The starting design is an 83-residue minibinder that lays one strand alongside a strand of its target and rests a helix on the neighbouring surface. The target is the secreted RBT4-like protein from Comatulida, or possibly one domain of it. All structures and binding outcomes here come from computation, and none has been measured.

Target sequence: MGASGNQPSESVSVYIHSIFGVCERSQYSLNVSCTNPSGDRNDFNDLRDLRKQIRDAHNYYRCLHGVPPLKLQGKLNKYAQKAAEDNARKGALMPSGGLYGENLYSSYGVPVNGLAITKFWYDKIKDYNFNYPAFSSSQFSQVVWLSSTGLGCGYIKNANEWSYIVCSYDPPGNIPTPEQFSKNVPLPLYTINNNDYI

Starting binder: MKKEQKIEIVDDGNMSVRLVTNTLDKKGQYHVVKHLAKMALESGKITEEEFEELLERVKEIPEEDYDKFEALLKEIEKILKRQ

In silico complex, binder last:
């Protein structure tokens, strides 16, 4: 009764499917639910490990929105690495100005790990307005952008101990129309059930 | 020892800068202000002269005056968020 005016029944049904099979991560991933990345660490071993941590974190959050996983691509890794090195040389975080989608992060005095960086971008969901999407935080929306399929990331720490991370996305997200945002940034499956936000 | 105080500086685009402020010595405080001011300079939101003024201002803040340091950071954050 009252299902149209009552959100709890929708959230429970959708969440259960995403946990046990409707989020088809297991068809194209390791399980039927959205599994937190295995990177429990506050660090990373090398650039390959950092790229894997960031990819796995993206794909966890993308699973929470019912969108397909990203794949690391060598061309995007190479591009993003050059962008990170350019920023480190400037001593400033700046967009690369290219045609890929992009998220940028720098830090000082904070350990680097790929889950934490991705969470930092994703948590801008708190500022995203699903009713008026074209003017909301682009960090979050690029993480979950449905039509983006490729990911690449670069990292460098400069001589002044600043860390720079750049991730590039292809096709680019954040195409600035309400229609594009509505199509590519679906509601999170856990928003139907508020008790399950991770 | 000083408590960790994290500052998140995010423009309304795709850039995030994450800092721990209350453990910074003068060198760290200078590098933080320089990084943020450089972002403002490179995005065309301040002039070279305003950039140098920000660097002089951070040098003049006593190291333990975290309130003045954080106020300067918030001022730069507002600059970065201008259209």

Binder N14, S16 and R18, in and just before the second strand, make backbone hydrogen bonds with target L104, S106 and Y108. The binder's first helix, with H35 at the centre of its contacts, covers the target's G91 to M94 loop and the aromatic rings of Y108, W162 and Y164. The binder's first strand reaches target F120 and K124.

## G13A

Binder G13, in the loop between the strands, hydrogen-bonds through its backbone to target S138. What does adding a methyl group do?

The substitution is predicted to be neutral and is not kept. A13 has no stable target contact, and binder N14 stops resting against target L104, which suggests that these loop contacts contribute little.

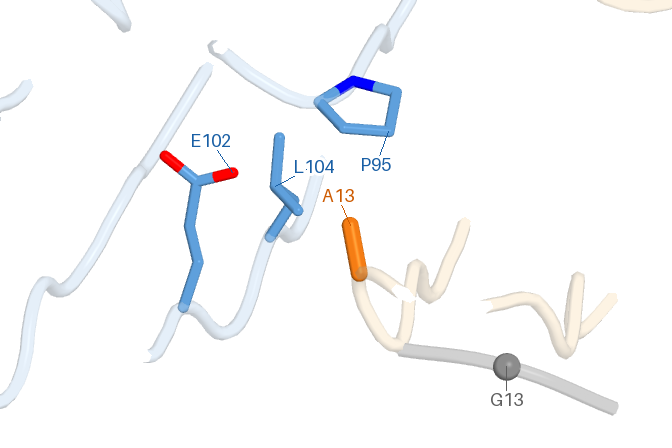
G13A near target P95, E102 and L104, with the old side chain in gray, the new one in orange and target residues in blue. Only one of the repeated predictions is pictured each time, with dashes for its possible hydrogen bonds; the text counts only contacts that most of the models share.

## V17T and L24F

Binder V17, on the second strand, lies against target W162, while loop residue L24 meets target Y108. How do threonine and phenylalanine fare in their places?

The modelled interface deteriorates sharply, leaving no reliable binding pose. Threonine may put a hydroxyl where a nonpolar surface is needed, or phenylalanine may fit poorly; this mutant cannot separate the two.

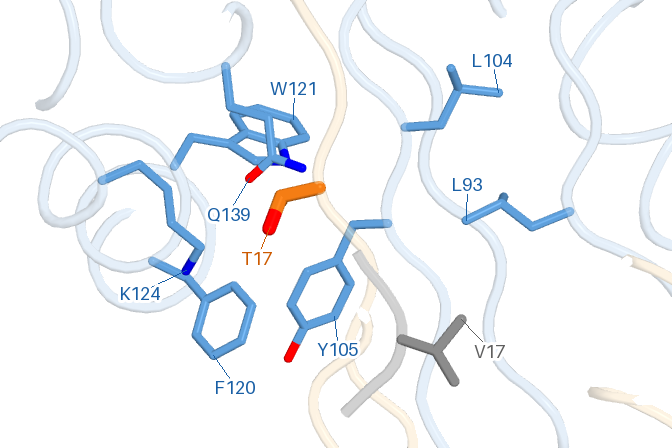
V17T laid onto the parent's pose, with target L93, L104, Y105 and F120.

## H35K and E42L

In the helix, binder H35 touches target G91, A92, W162 and Y164 and hydrogen-bonds to G91, S106 and Y164. Binder E42 leans on target M94. What follows from lysine at 35 and leucine at 42?

This mutant underperforms badly in silico and cannot be placed with confidence. A flexible lysine probably cannot reproduce the ring's compact packing and hydrogen bonds, although E42L may share the blame.

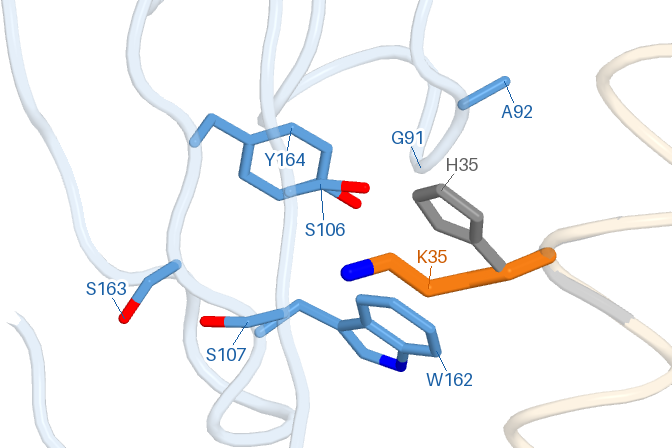
H35K laid onto the parent's pose, among target G91, A92, S106, W162 and Y164.

## D12R and M39L

Binder D12, on the first strand, has no lasting target contact, whereas M39 in the helix covers target A92 and L93. What happens when the first reverses its charge and the second becomes leucine?

The pair is predicted to be strongly deleterious, with no trustworthy pose. Branched leucine might fit the target loop less well than pliable methionine, or the new positive charge might be unwelcome.

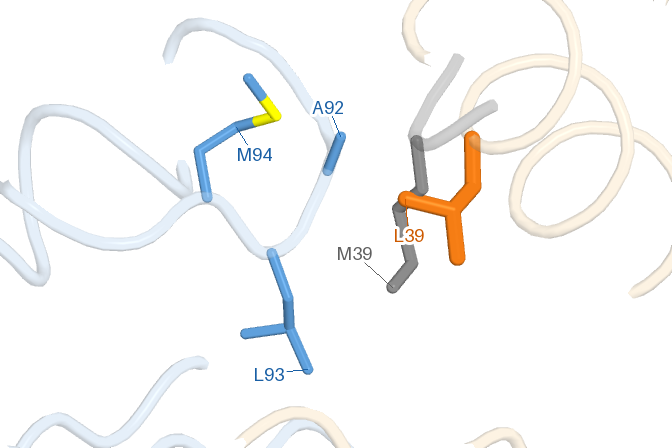
M39L beside target A92, L93 and M94.

## E8F and V20P

Binder E8 touches target F120 and forms a salt bridge with K124. Binder V20, on the second strand, only grazes target Y108, G109 and V110. How does the complex respond to phenylalanine at 8 and proline at 20?

The modelled interface holds about level, and the parent sequence stays. F8 makes no steady contact, while P20 settles against target Y108 and V110. Other contacts shift both ways, so gains may offset losses.

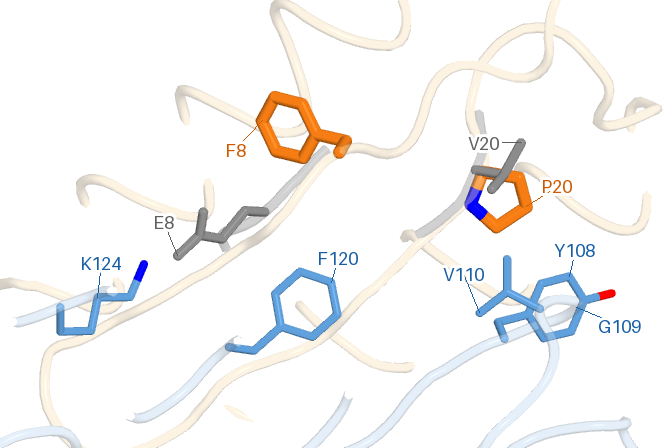
V20P and E8F with target Y108, G109, V110, F120 and K124.

## L24F and V32Y

Binder L24 and the helix residue V32 both touch target Y108, and V32 also meets target W162. What comes of making both binder residues aromatic?

In silico, the mutant underperforms by a wide margin and finds no dependable pose. Aromatic rings can stack, but only where there is room, and a space suited to valine may be too small for tyrosine. L24F could also contribute.

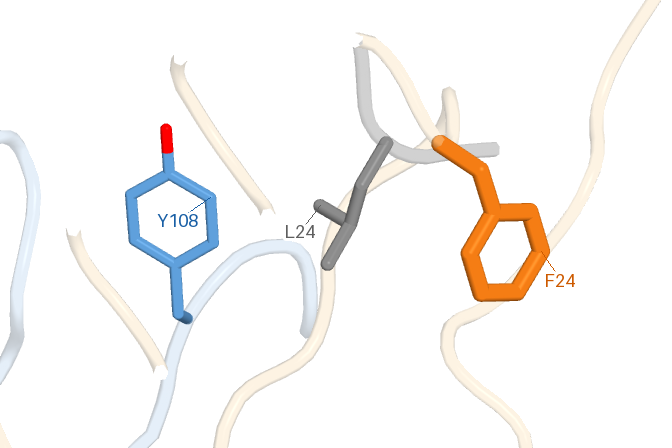
L24F laid onto the parent's pose, next to target Y108.

## M15N and V17H

Binder M15 nestles among target L93, M94, P95 and L104, with its backbone bonded to Q139. Binder V17 contacts target W162. How do asparagine and histidine serve at these strand positions?

Together they are predicted to be highly deleterious, and the binder's placement becomes uncertain. Both put polar groups against largely nonpolar surfaces, where they probably give up water without finding new hydrogen-bond partners.

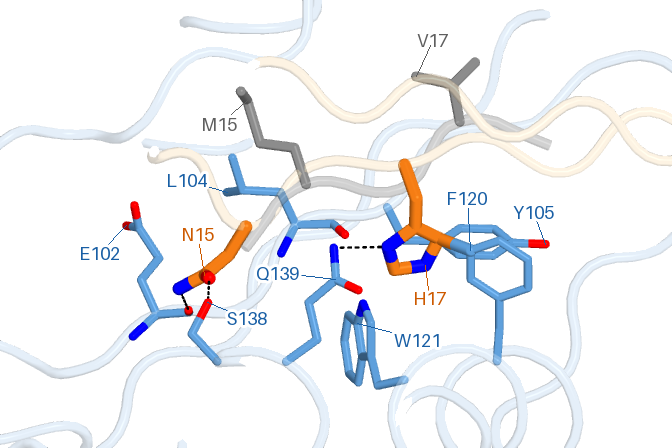
M15N and V17H with target E102, L104, Y105 and Q139.

## M15I

Suppose binder M15, in that same patch of target L93, M94, P95 and L104, becomes isoleucine with nothing else altered. Does the shape of the side chain matter?

The change is predicted to be neutral, and methionine stays. I15 retains target L93, P95 and the backbone bond to Q139 but loses M94 and L104. Partial hydrophobic coverage appears sufficient, perhaps helped by isoleucine's preference for strands.

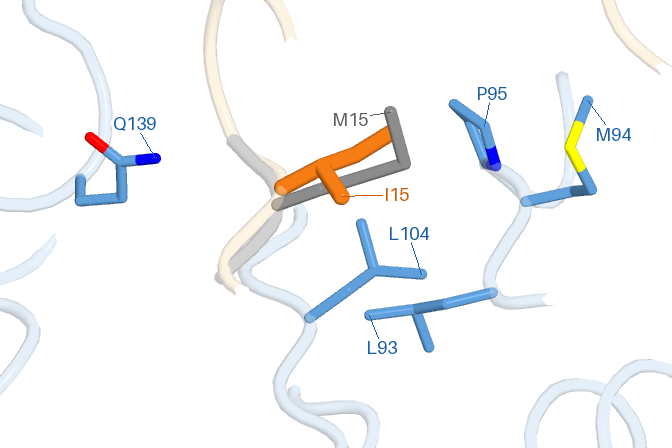
M15I with target L93, M94, P95, L104 and Q139.

## L24F

Binder L24, the loop residue against target Y108, now becomes phenylalanine by itself. What is its own effect?

The modelled interface deteriorates, though less than in either double mutant containing it. F24 has no stable contact, and binder R18 loses its backbone bond to target Y108. The larger ring seems to disturb that end of the strand pairing. The comparison also suggests that V17T and V32Y each add harm of their own.

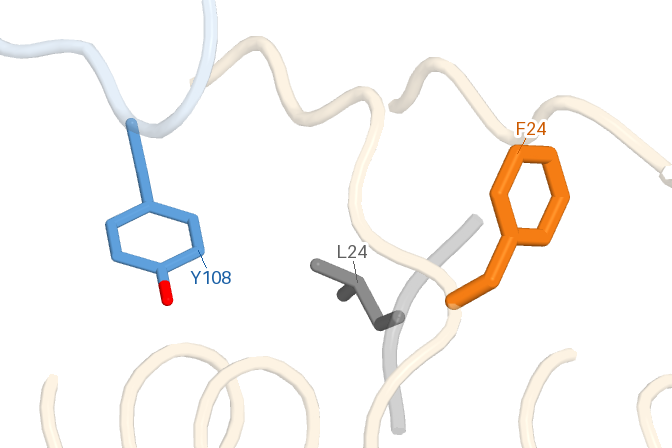
L24F and target Y108.

## R18W and G28L

Binder R18 stretches over target Y105, V110 and F120 while its backbone pairs with S106 and Y108. Binder G28, in the helix, just brushes target Y108. What does extra hydrophobic bulk at both sites bring?

The mutant severely underperforms the parent sequence in silico, and no convincing pose emerges. Rigid tryptophan may not lie where arginine does, or leucine may crowd target Y108.

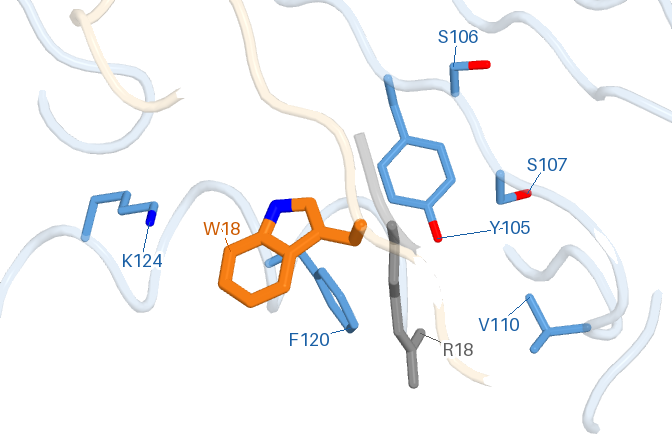
R18W with target Y105, S106, V110 and F120.

## H31R

Binder H31, in the helix, touches target N160. What difference does the longer arginine make?

The modelled interface improves, and H31R enters the parent sequence. R31 keeps target N160, reaches Y108 and gains a hydrogen bond to W162 that involves the backbone, while binder N14 loses its packing against target L104. Arginine's length probably lets it bridge the target's N160 loop and the aromatic patch.

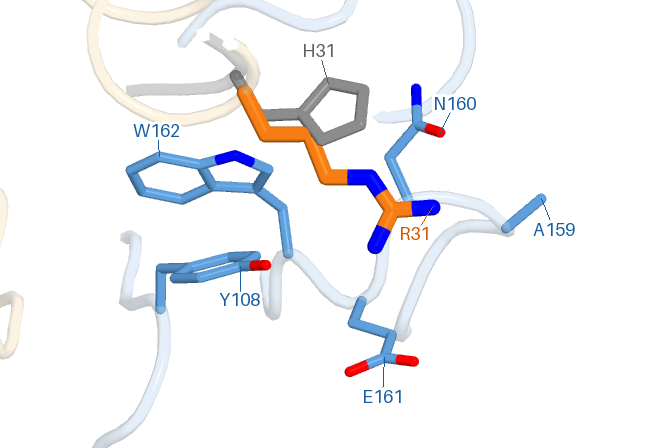
H31R with target Y108, N160 and W162.

## H35Y

In the new parent sequence, binder H35 sits among target G91, A92, W162 and Y164 and hydrogen-bonds to Y164. Tyrosine is also a ring that can hydrogen-bond, so how does it compare?

It is predicted to be strongly deleterious, leaving the pose unresolved. Since the earlier mutant containing H35K also fares badly, this site may need histidine's particular size and hydrogen-bond geometry.

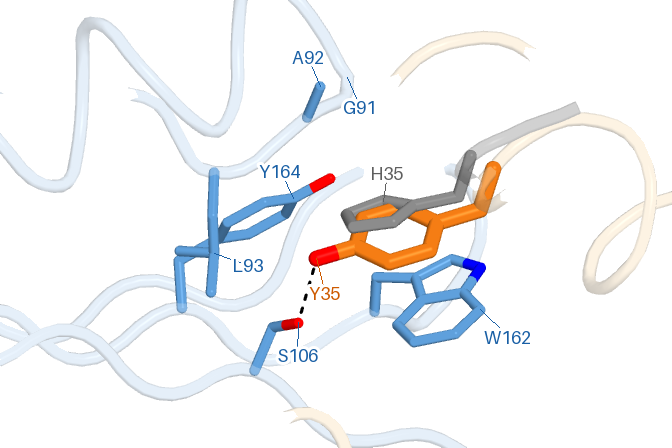
H35Y among target G91, A92, W162 and Y164.

## R18E and V32N

Binder R18 hydrogen-bonds to target Y105 and lies across Y105, V110 and F120, while binder V32 touches target Y108 and W162. What results from glutamate at 18 and asparagine at 32?

The mutant underperforms in silico. E18 preserves the backbone pairing and most side-chain contacts, though not target V110. N32 scarcely reaches target Y108 and W162, and binder R31 loses its hold on both. That points to a loosened helix, although the charge reversal may also matter.

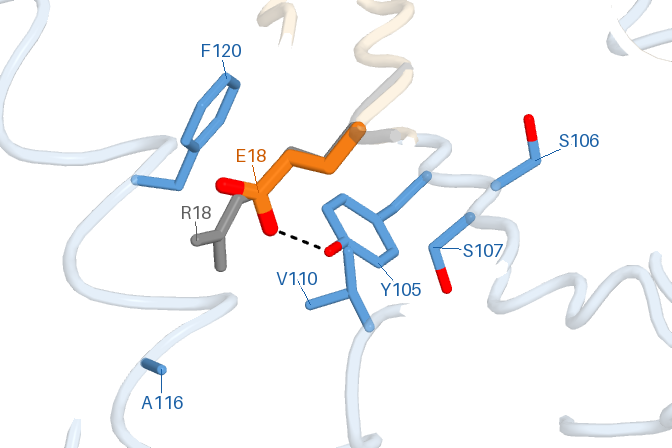
R18E with target Y105, V110 and F120.

## L19M and K38Q

Binder L19, on the second strand, now only skims target Y108, V110 and W162, and K38 in the helix touches target A92. How much changes with methionine at 19 and glutamine at 38?

The modelled interface improves greatly, and both substitutions are carried forward. M19 rests on target W162, and Q38 covers target G91 as well as A92. Farther away, binder I7 meets target V110 and binder D11 forms a salt bridge with target K124. Methionine's reach and glutamine's neutrality may let the binder seat more closely, but neither can be credited alone.

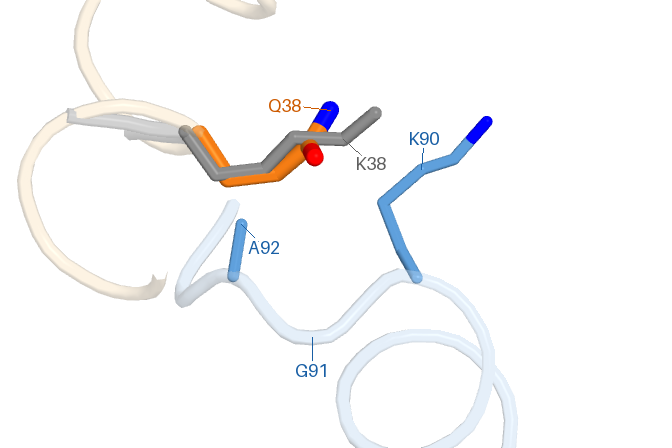
K38Q beside target K90, G91 and A92.

## V20P

Binder V20 now pairs its backbone with target Y108 and touches G109. What does proline do in this parent sequence?

Here the modelled interface deteriorates drastically, with no credible pose. Proline lacks the backbone hydrogen that a strand donates to its partner. When it is tolerated alongside E8F, there is no such pairing at position 20 to lose, which probably explains the difference.

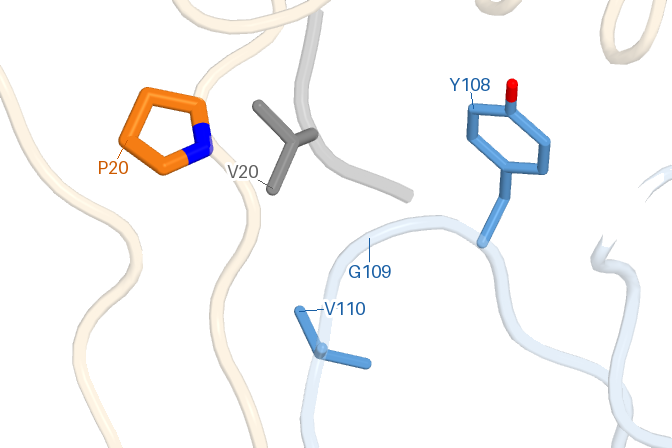
V20P laid onto the parent's pose, with target Y108, G109 and V110.

## S16L and R31Y

Binder S16 pairs with the backbone of target L104 and S106 and hydrogen-bonds to Q139. Binder R31 engages target Y108, N160 and W162. Where do leucine at 16 and tyrosine at 31 lead?

The combination is predicted to be severely deleterious, and the binder has no well-defined position. Leucine removes a hydroxyl and may crowd the paired strands, while tyrosine may not reproduce arginine's bridging contacts. Either could be responsible.

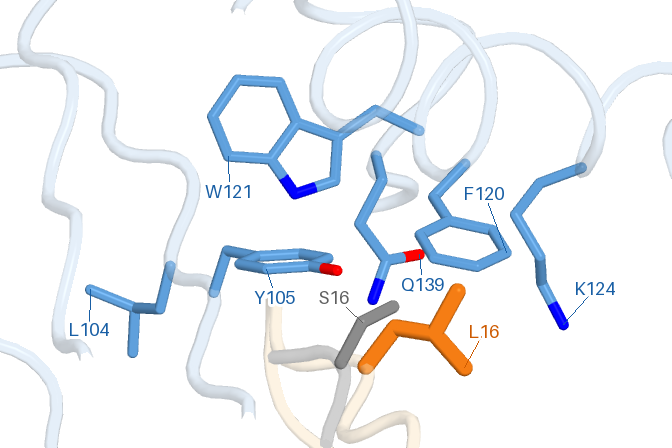
S16L with target L104, F120, K124 and Q139.

## I9T and D12V

On the first strand, binder I9 touches target F120, and binder D12 has no consistent partner on the target. What is the effect of threonine at 9 and valine at 12?

This mutant outperforms the parent sequence in silico, and both substitutions are kept. T9 still touches target F120, and V12 makes no steady contact. Binder S16 gains a hydrogen bond to target K124 and binder H35 regains target G91, while binder E42 loses a salt bridge to target K90. These contacts do not clearly explain the gain, though valine may stabilize the strand better than aspartate.

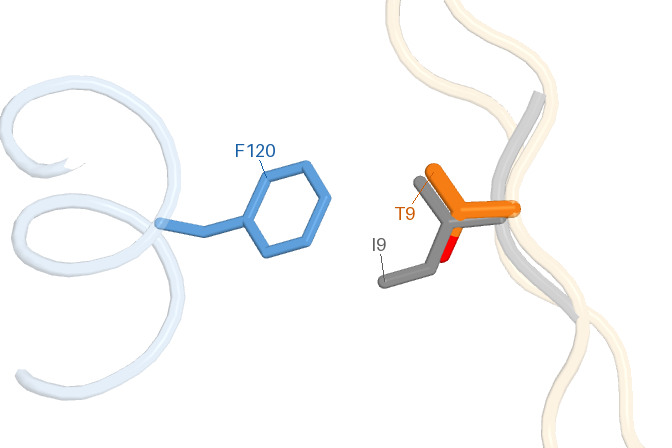
I9T beside target F120.

## What this target wants

The best design carries I9T, D12V, L19M, H31R and K38Q. It far outperforms the starting design in silico, and its interface is predicted with confidence.

Its sequence: MKKEQKIETVDVGNMSVRMVTNTLDKKGQYRVVKHLAQMALESGKITEEEFEELLERVKEIPEEDYDKFEALLKEIEKILKRQ

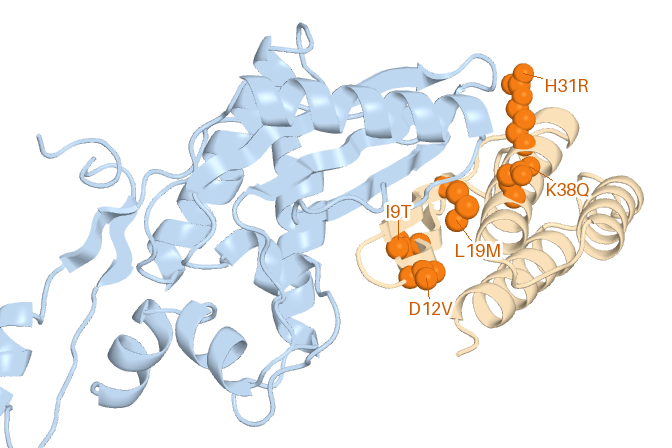
The whole final complex, with the target in pale blue, the binder in pale orange and side chains that differ from the start as orange spheres.

The predictions favor a binder whose positions 14, 16, 18 and 20 pair with the backbone of target L104 to Y108. Along this binder strand they favor a small hydroxyl side chain at 16, arginine at 18 over target Y105 and F120, methionine or isoleucine at 15 against target L93 and P95, and nonpolar residues at 17 and 19 against target W162.

In the binder's helix, the preferred set is arginine at 31, compact valine at 32 and histidine at 35 around the target's aromatic patch, with glutamine at 38 and methionine at 39 on the target's G91 to L93 loop. Leucine suits binder position 24. Several of these preferences rest on paired substitutions and remain tentative.

The predictions argue against larger rings at binder positions 24, 32 and 35, polar replacements at 15, 17 and 32, and proline wherever the backbone pairs with the target.